Scientist: The target is a uracil-DNA glycosylase-like domain-containing protein from Sphingomonadaceae: MDDPANPDLLADITGALDWWRDAGVDYHFLDEPREWLTPPEAPVDERGLPERRPARAPAAPAEPEVARIGADALPRDLDAFAPWWLAEPLLDDGNTAGRIAPTGPRGAKLMVLVEEPEAEDSDALLSGPQGRLLDAMLAAFGIQREAIYLASALPRHTPAPDWSALIERGIGQVVAHHIALAAPERLLVFGGNILPLIGHELPQRPAVLRQFNQEERTIPMLASWGLTALMRQPRAKPVLWRAWLEWTAA

The starting nanobody, numbered sequentially like the target, is: QVQLQESGGGLVQAGGSLRLSCAVSGSLSSIYYIGWYRQAPGKQREFVASISSDGRTKYRDSVKGRFTISRDNAKNTVYLQMNSLKPEDTAVYYCNAFLIIRGRRIRAENYWGQGTQVTVSS

In silico complex, binder last:
Amino acid sequence: MDDPANPDLLADITGALDWWRDAGVDYHFLDEPREWLTPPEAPVDERGLPERRPARAPAAPAEPEVARIGADALPRDLDAFAPWWLAEPLLDDGNTAGRIAPTGPRGAKLMVLVEEPEAEDSDALLSGPQGRLLDAMLAAFGIQREAIYLASALPRHTPAPDWSALIERGIGQVVAHHIALAAPERLLVFGGNILPLIGHELPQRPAVLRQFNQEERTIPMLASWGLTALMRQPRAKPVLWRAWLEWTAA
Amino acid sequence: QVQLQESGGGLVQAGGSLRLSCAVSGSLSSIYYIGWYRQAPGKQREFVASISSDGRTKYRDSVKGRFTISRDNAKNTVYLQMNSLKPEDTAVYYCNAFLIIRGRRIRAENYWGQGTQVTVSS
Repeated sequence: MDDPANPDLLADITGALDWWRDAGVDYHFLDEPREWLTPPEAPVDERGLPERRPARAPAAPAEPEVARIGADALPRDLDAFAPWWLAEPLLDDGNTAGRIAPTGPRGAKLMVLVEEPEAEDSDALLSGPQGRLLDAMLAAFGIQREAIYLASALPRHTPAPDWSALIERGIGQVVAHHIALAAPERLLVFGGNILPLIGHELPQRPAVLRQFNQEERTIPMLASWGLTALMRQPRAKPVLWRAWLEWTAA
Repeated sequence: QVQLQESGGGLVQAGGSLRLSCAVSGSLSSIYYIGWYRQAPGKQREFVASISSDGRTKYRDSVKGRFTISRDNAKNTVYLQMNSLKPEDTAVYYCNAFLIIRGRRIRAENYWGQGTQVTVSS
């Protein structure tokens, strides 16, 4: 009885320690500092991300056949956002099945934004393997999952999405508006395909520091490769960890 | 629970009109919107029109100006007036009630009718 939470806590701590051990976070890792200051010659891009198309569309492409989401259609406050997200037929050509609502408080110290729900998600975002990696990272950051604002750029699991078409549909406006409504102090983005939605270039490194700007608001943003890519490429983890430490040292 | 019964489908010539009806039973206070979806053979079900509990309407672009959704609160019935019908409007039309359930996690529940066939001949 005195230790009902200790087995769960030990599993969480063990997962966090294994994650950082694989990422080379012990002091043996610290004996190679110069490699962190020298970027790779070949681009270390979002190779764990799906197909990429140039975000450039200078030759006014044909409008999408699906309706654009106009600014007047967007919810005015965060309390209205989740019902709208679940219900709005125009987000995904009327397909509301399998949509997952964002969670967390307005004004959270950290908002975490992923590209899409996991295939197994039903009631909550990131209930599968990506969620376990996120929980291990949050434990290392000293943050409980319940304290973050957790959201996705797409409302449901969408294999191989056409990001250029989504930009033309106005999903980027939805994402930017959502971030503004959530009003986080910091934004952590997993998945480079999110950046073009909100007016940034695709990242060329596993972790980059940016600013999210919308009207009067500027929010510090750390953009990372997607969680799936991080699971498959352990050398990206120390880069993300160092970026996090530098980002939060102030 | 919500139950939905569609009626009013049929065969019509291009340029013609039909009015679909959806009788709704159950508590309307839980409903976020009532809408119409359609599914043509070999295609995914797609949104057509909706009317929210406060009376606001939305339409798929391809039907805007031709279709009108309306509600009769006394009869708990939602109508889809379809004018200037085209062969590409041929589909099974489903009435949908979309509910938002608030609890530990906000989630959606969908209720569907059995569907009514609309066939527009060229």

Colleague: Every structure and binding outcome here is computed rather than measured.

Scientist: Is Y33F, in the binder's CDR1, favourable or unfavourable for binding?

Colleague: Unfavourable, by prediction. Binder Y33 rests against target A87 and P89, but with phenylalanine the nanobody has no reliable placement. Only a hydroxyl is removed, and the starting contacts don't explain why that matters.

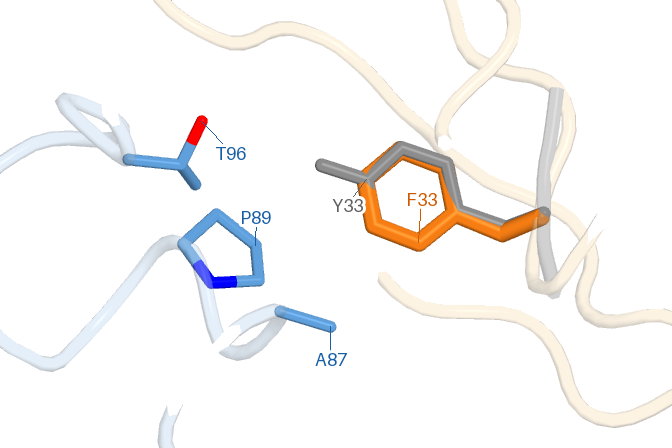
Y33F near target A87, P89 and T96, with the old side chain gray, the new one orange and target residues blue. In every panel, a dashed line is a polar contact in that particular model; some don't hold up in repeat predictions, and the text doesn't count them.

Scientist: After Y59L/R105K, does binding go down?

Colleague: Yes, it is predicted to go down. Binder Y59 in CDR2 grazes target L90, and R105 in CDR3 lies against target A124. Leucine removes a ring, while lysine keeps the charge without arginine's flat tip. The variant's pose is uncertain, and either edit could be responsible.

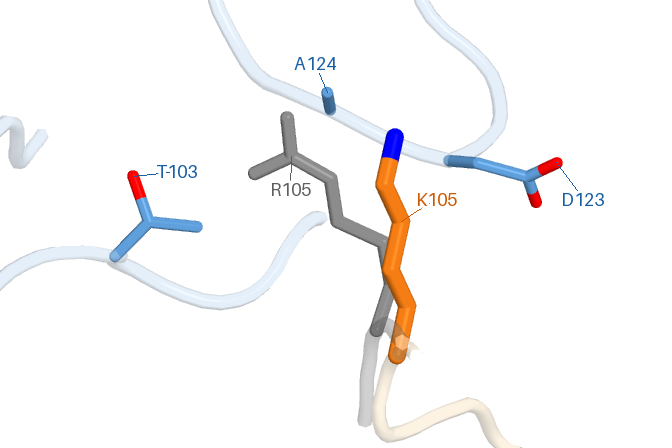
R105K beside target T103, D123 and A124.

Scientist: What's the likely effect of Y32D in CDR1?

Colleague: Likely a loss in binding, so the starting design stays. Binder Y32 covers P83 and A87 on a target helix, and no dependable pose emerges with aspartate. A short, charged side chain is probably a poor partner for those nonpolar residues.

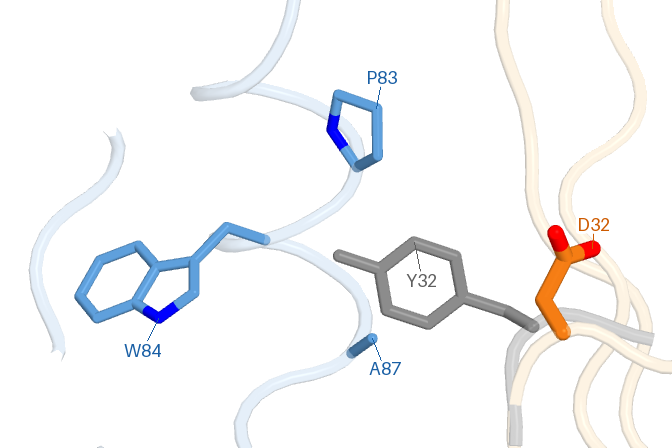
Y32D laid onto the earlier design's pose, near target P83, W84 and A87.

Scientist: K58R in CDR2: good idea or bad idea for binding?

Colleague: Good idea; predicted affinity rises, and the edit is carried forward. Binder K58 lies against target E88 and forms a salt bridge with it. Arginine keeps the bridge, though not the packing. Its broader charged group may pair better with the carboxylate, but the contacts alone don't establish that.

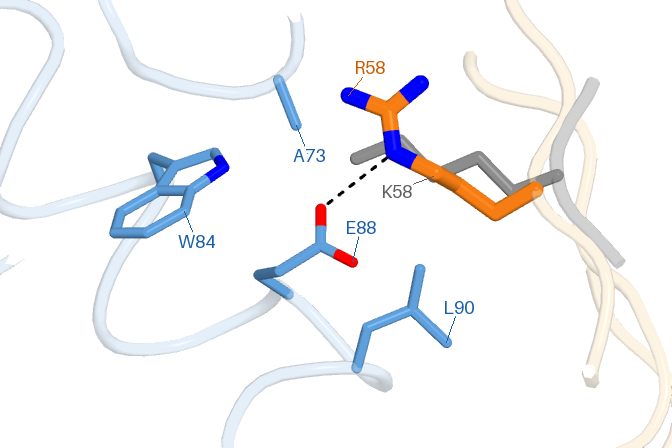
K58R among target A73, W84, E88 and L90.

Scientist: Would you class binding after F98I, in CDR3, as increased, decreased or unchanged?

Colleague: Greatly increased in the prediction, so F98I joins K58R. Binder F98 touches target L86, A87 and T96, and isoleucine keeps A87 and T96. The gains come elsewhere: binder Y33 hydrogen-bonds to target E88, binder N110 does so to target T96, and binder R58 reaches target L90. The smaller hydrophobic side chain may let its neighbours settle closer.

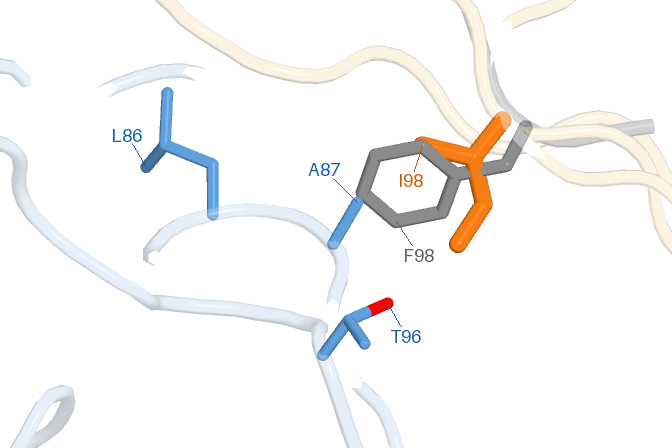
F98I beside target L86, A87 and T96.

Scientist: Is the Y33E/N110L variant worse at binding than the best design so far?

Colleague: No, it is predicted to be better, and both edits stay. Binder Y33 contacts target A87, E88 and P89, whereas glutamate only brushes P89 and loses the hydrogen bond to E88. In CDR3, N110L trades a hydrogen bond with target T96 for packing against T96 and A97. Binder R105 also reaches target T103. The new packing may outweigh the losses, but neither edit is tested alone.

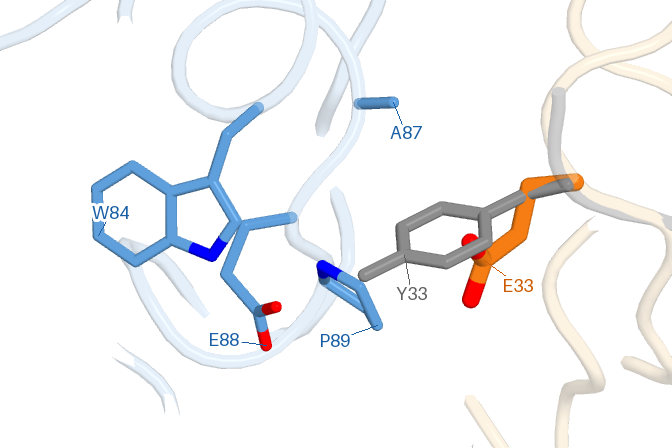
Y33E near target W84, A87, E88 and P89.

Scientist: Is Y32V/R107I favourable or unfavourable?

Colleague: Strongly unfavourable, as modelled. Binder Y32 now spans target P83, W84 and A87, while R107 in CDR3 skims target L86. Neither replacement holds a lasting contact, and the nanobody shifts. Binder A108 gains target L86, but binder D61 loses target A67 and binder I106 loses target P83. Together with Y32D, this suggests the helix needs the reach of the tyrosine ring, although R107I may contribute.

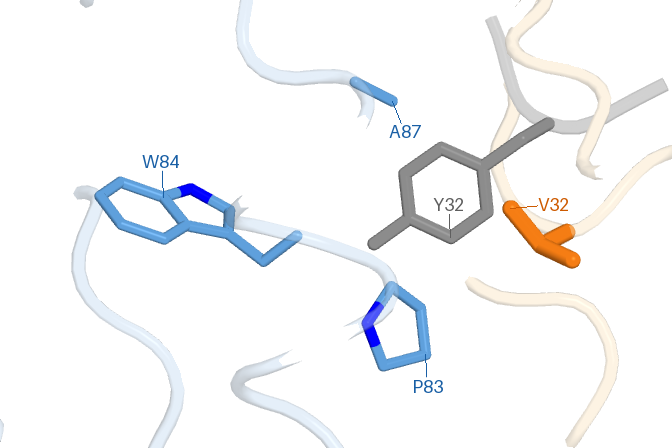
Y32V near target P83, W84 and A87.

Scientist: With R102L/A108M, both in CDR3, does binding go down?

Colleague: Yes, predicted binding falls sharply. Binder R102 lightly touches target P83, and leucine finds no consistent partner. Methionine at binder 108 presses against target L86 and T96, where alanine only grazes L86. Meanwhile, binder Y32, R105 and I106 lose target W84, T103 and A82, respectively. The added bulk might push other residues away, though the effects of the edits can't be separated.

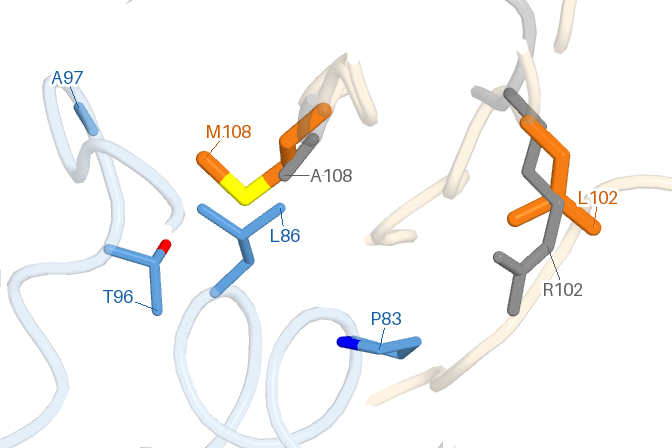
A108M and R102L with target P83, L86, T96 and A97.

Scientist: What's the likely effect of Y32N/R107K/L110I?

Colleague: Likely a large loss in binding. The pose moves, and asparagine at binder 32 keeps none of tyrosine's hold on the helix. Binder 107 swaps a faint contact with target L86 for one with A73. Binder 110 leaves target T96 and A97 and merely skims A80, P83 and W84. Binder R58, D61 and R105 also lose target P89, A67 and T103, respectively. Removing Y32 again accompanies a loss, but any of these edits could contribute.

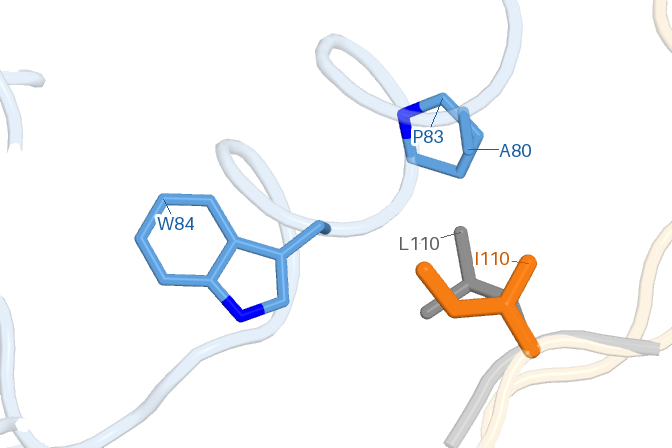
L110I near target A80, P83 and W84, with the old binder laid onto the new pose.

Scientist: R58V/I100M/I106V: good idea or bad idea?

Colleague: Bad idea; predicted binding drops steeply, and the variant can't be placed with confidence. Binder R58 bridges to target E88 and lies along P89 and L90, and valine has neither the charge nor the length for that. In CDR3, binder I100 and I106 both cover target P83 and L86, with I106 also on target A82. Flexible methionine and shorter valine may fit that nonpolar patch less snugly.

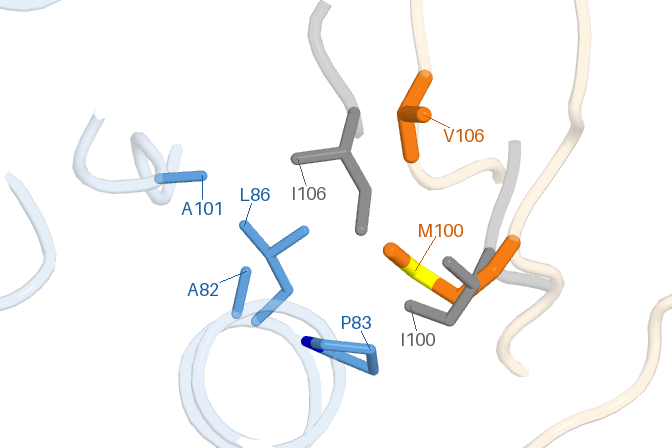
I106V and I100M laid onto the earlier design's pose, near target A82, P83, L86 and A101.

Scientist: How would you classify binding after R58L/A108W/L110Q: increased, decreased or unchanged?

Colleague: Greatly decreased, by prediction. No trustworthy pose remains, so reasons can only be inferred from the old contacts. Leucine at binder 58 cannot form a salt bridge with target E88. Tryptophan at binder 108 may crowd target L86, and glutamine at binder 110 puts a polar group where leucine meets target T96 and A97.

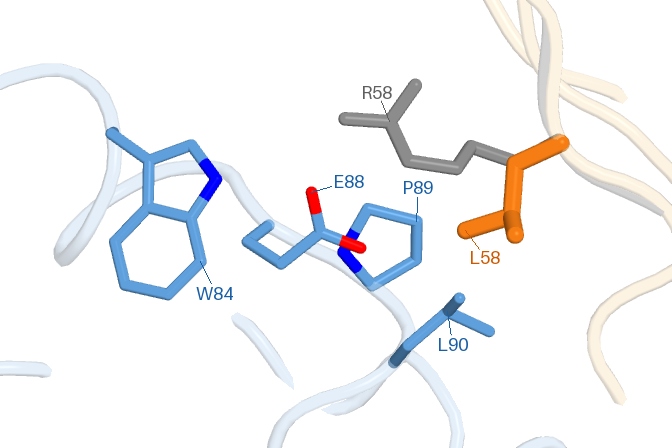
R58L laid onto the earlier design's pose, near target W84, E88, P89 and L90.

Scientist: Is the R58I/I106F variant worse than the best design so far?

Colleague: Yes, it is predicted to be much worse, with no convincing bound arrangement. Isoleucine removes the charge facing target E88, and phenylalanine may be too bulky against target A82, P83 and L86. Each hydrophobic replacement of binder R58 fares badly, which points to the salt bridge, but each comes with other edits.

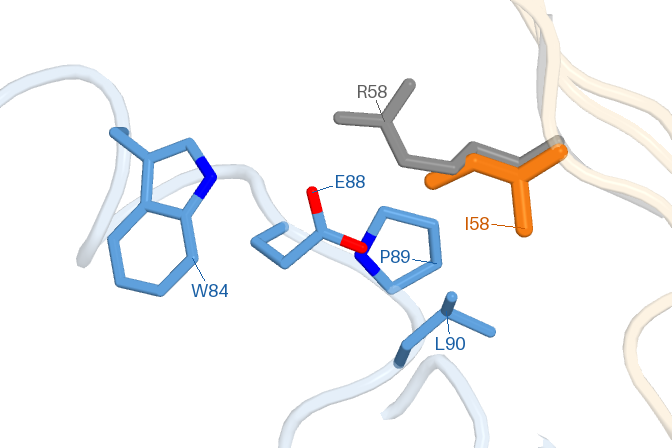
R58I laid onto the earlier design's pose, near target W84, E88, P89 and L90.

Scientist: Is I34V/R102Y/R105Y favourable or unfavourable for binding?

Colleague: Favourable in the prediction, and all three edits are kept. Binder Y102 rests on target P83, which arginine only grazes, and aromatic rings often stack well on proline. Binder Y105 retains arginine's contacts with target T103, D123 and A124. Binder 34, in CDR1, has no persistent target contact before or after.

Elsewhere, binder Y32 gains a hydrogen bond to the backbone of target W84 and binder A108 settles against target L86, while binder I106 lets go of target P83 and L86. No single edit can take the credit.

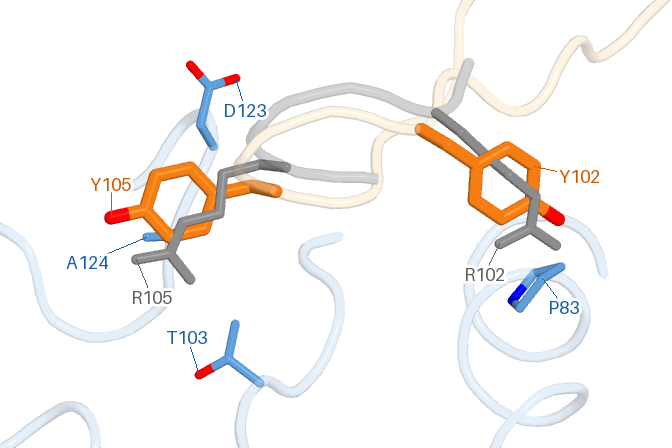
R105Y and R102Y with target P83, T103, D123 and A124.

Scientist: After Y59P/I100N, does binding go down?

Colleague: Yes, computed binding goes down a long way, and the pose becomes unreliable. Binder I100 sits on target P83 and L86, where asparagine's polar amide would probably be costly to bury. Binder Y59 only brushes target L90, but proline could distort the backbone next to binder R58. Neither edit is kept.

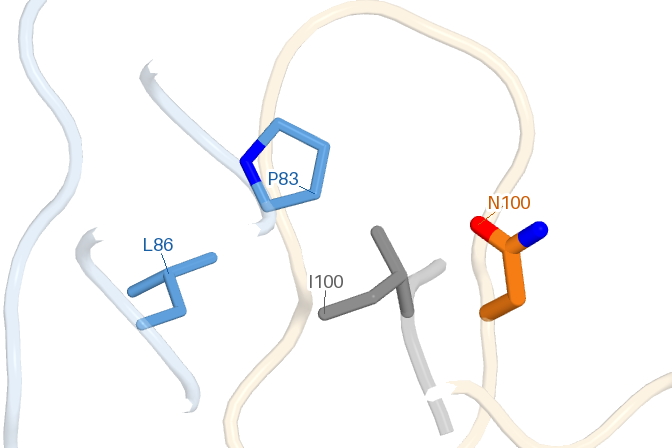
I100N laid onto the earlier design's pose, near target P83 and L86.

Scientist: Which design is best overall?

Colleague: The one carrying Y33E/I34V/K58R/F98I/R102Y/R105Y/N110L. It is predicted to bind far better than the start, with a confidently modelled interface. Its sequence is: QVQLQESGGGLVQAGGSLRLSCAVSGSLSSIYEVGWYRQAPGKQREFVASISSDGRTRYRDSVKGRFTISRDNAKNTVYLQMNSLKPEDTAVYYCNAILIIYGRYIRAELYWGQGTQVTVSS

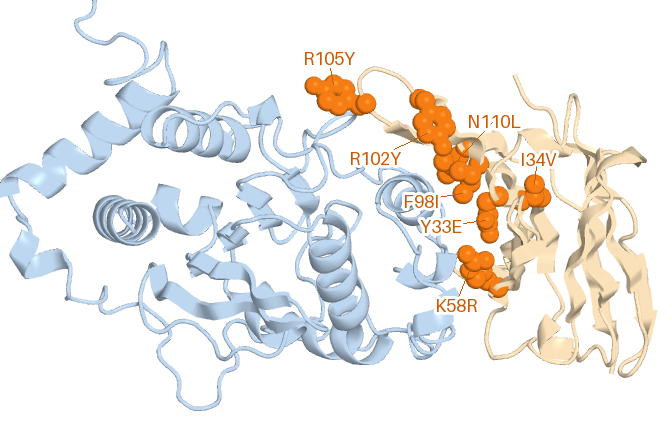
The whole final complex, with the target pale blue, the binder pale orange and side chains that differ from the start as orange spheres.

Scientist: What does this target want from a binder?

Colleague: The predictions favour nonpolar and aromatic cover over the target's helical stretch from A82 to A87, supplied by binder Y32, I98, I100, Y102, I106 and a small A108. Beside that, they favour arginine at binder 58, pairing with target E88 and lying along P89 and L90. The preferences for isoleucine over phenylalanine at binder 98 and arginine over lysine at 58 are the clearest, since single edits isolate them.

Around this core, binder L110 meets target T96 and A97, and binder Y105 meets target T103, D123 and A124. In the framework, binder Y37 hydrogen-bonds to the backbone of target G94 and binder F47 touches target P89, though neither is varied.

The predictions disfavour aspartate at binder 32 and phenylalanine at 33, although glutamate at 33 is tolerated alongside N110L. On the weaker evidence of combined edits, they also favour avoiding other small residues at binder 32, hydrophobic ones at 58, bulky ones at 108, and polar ones at 100 or 110.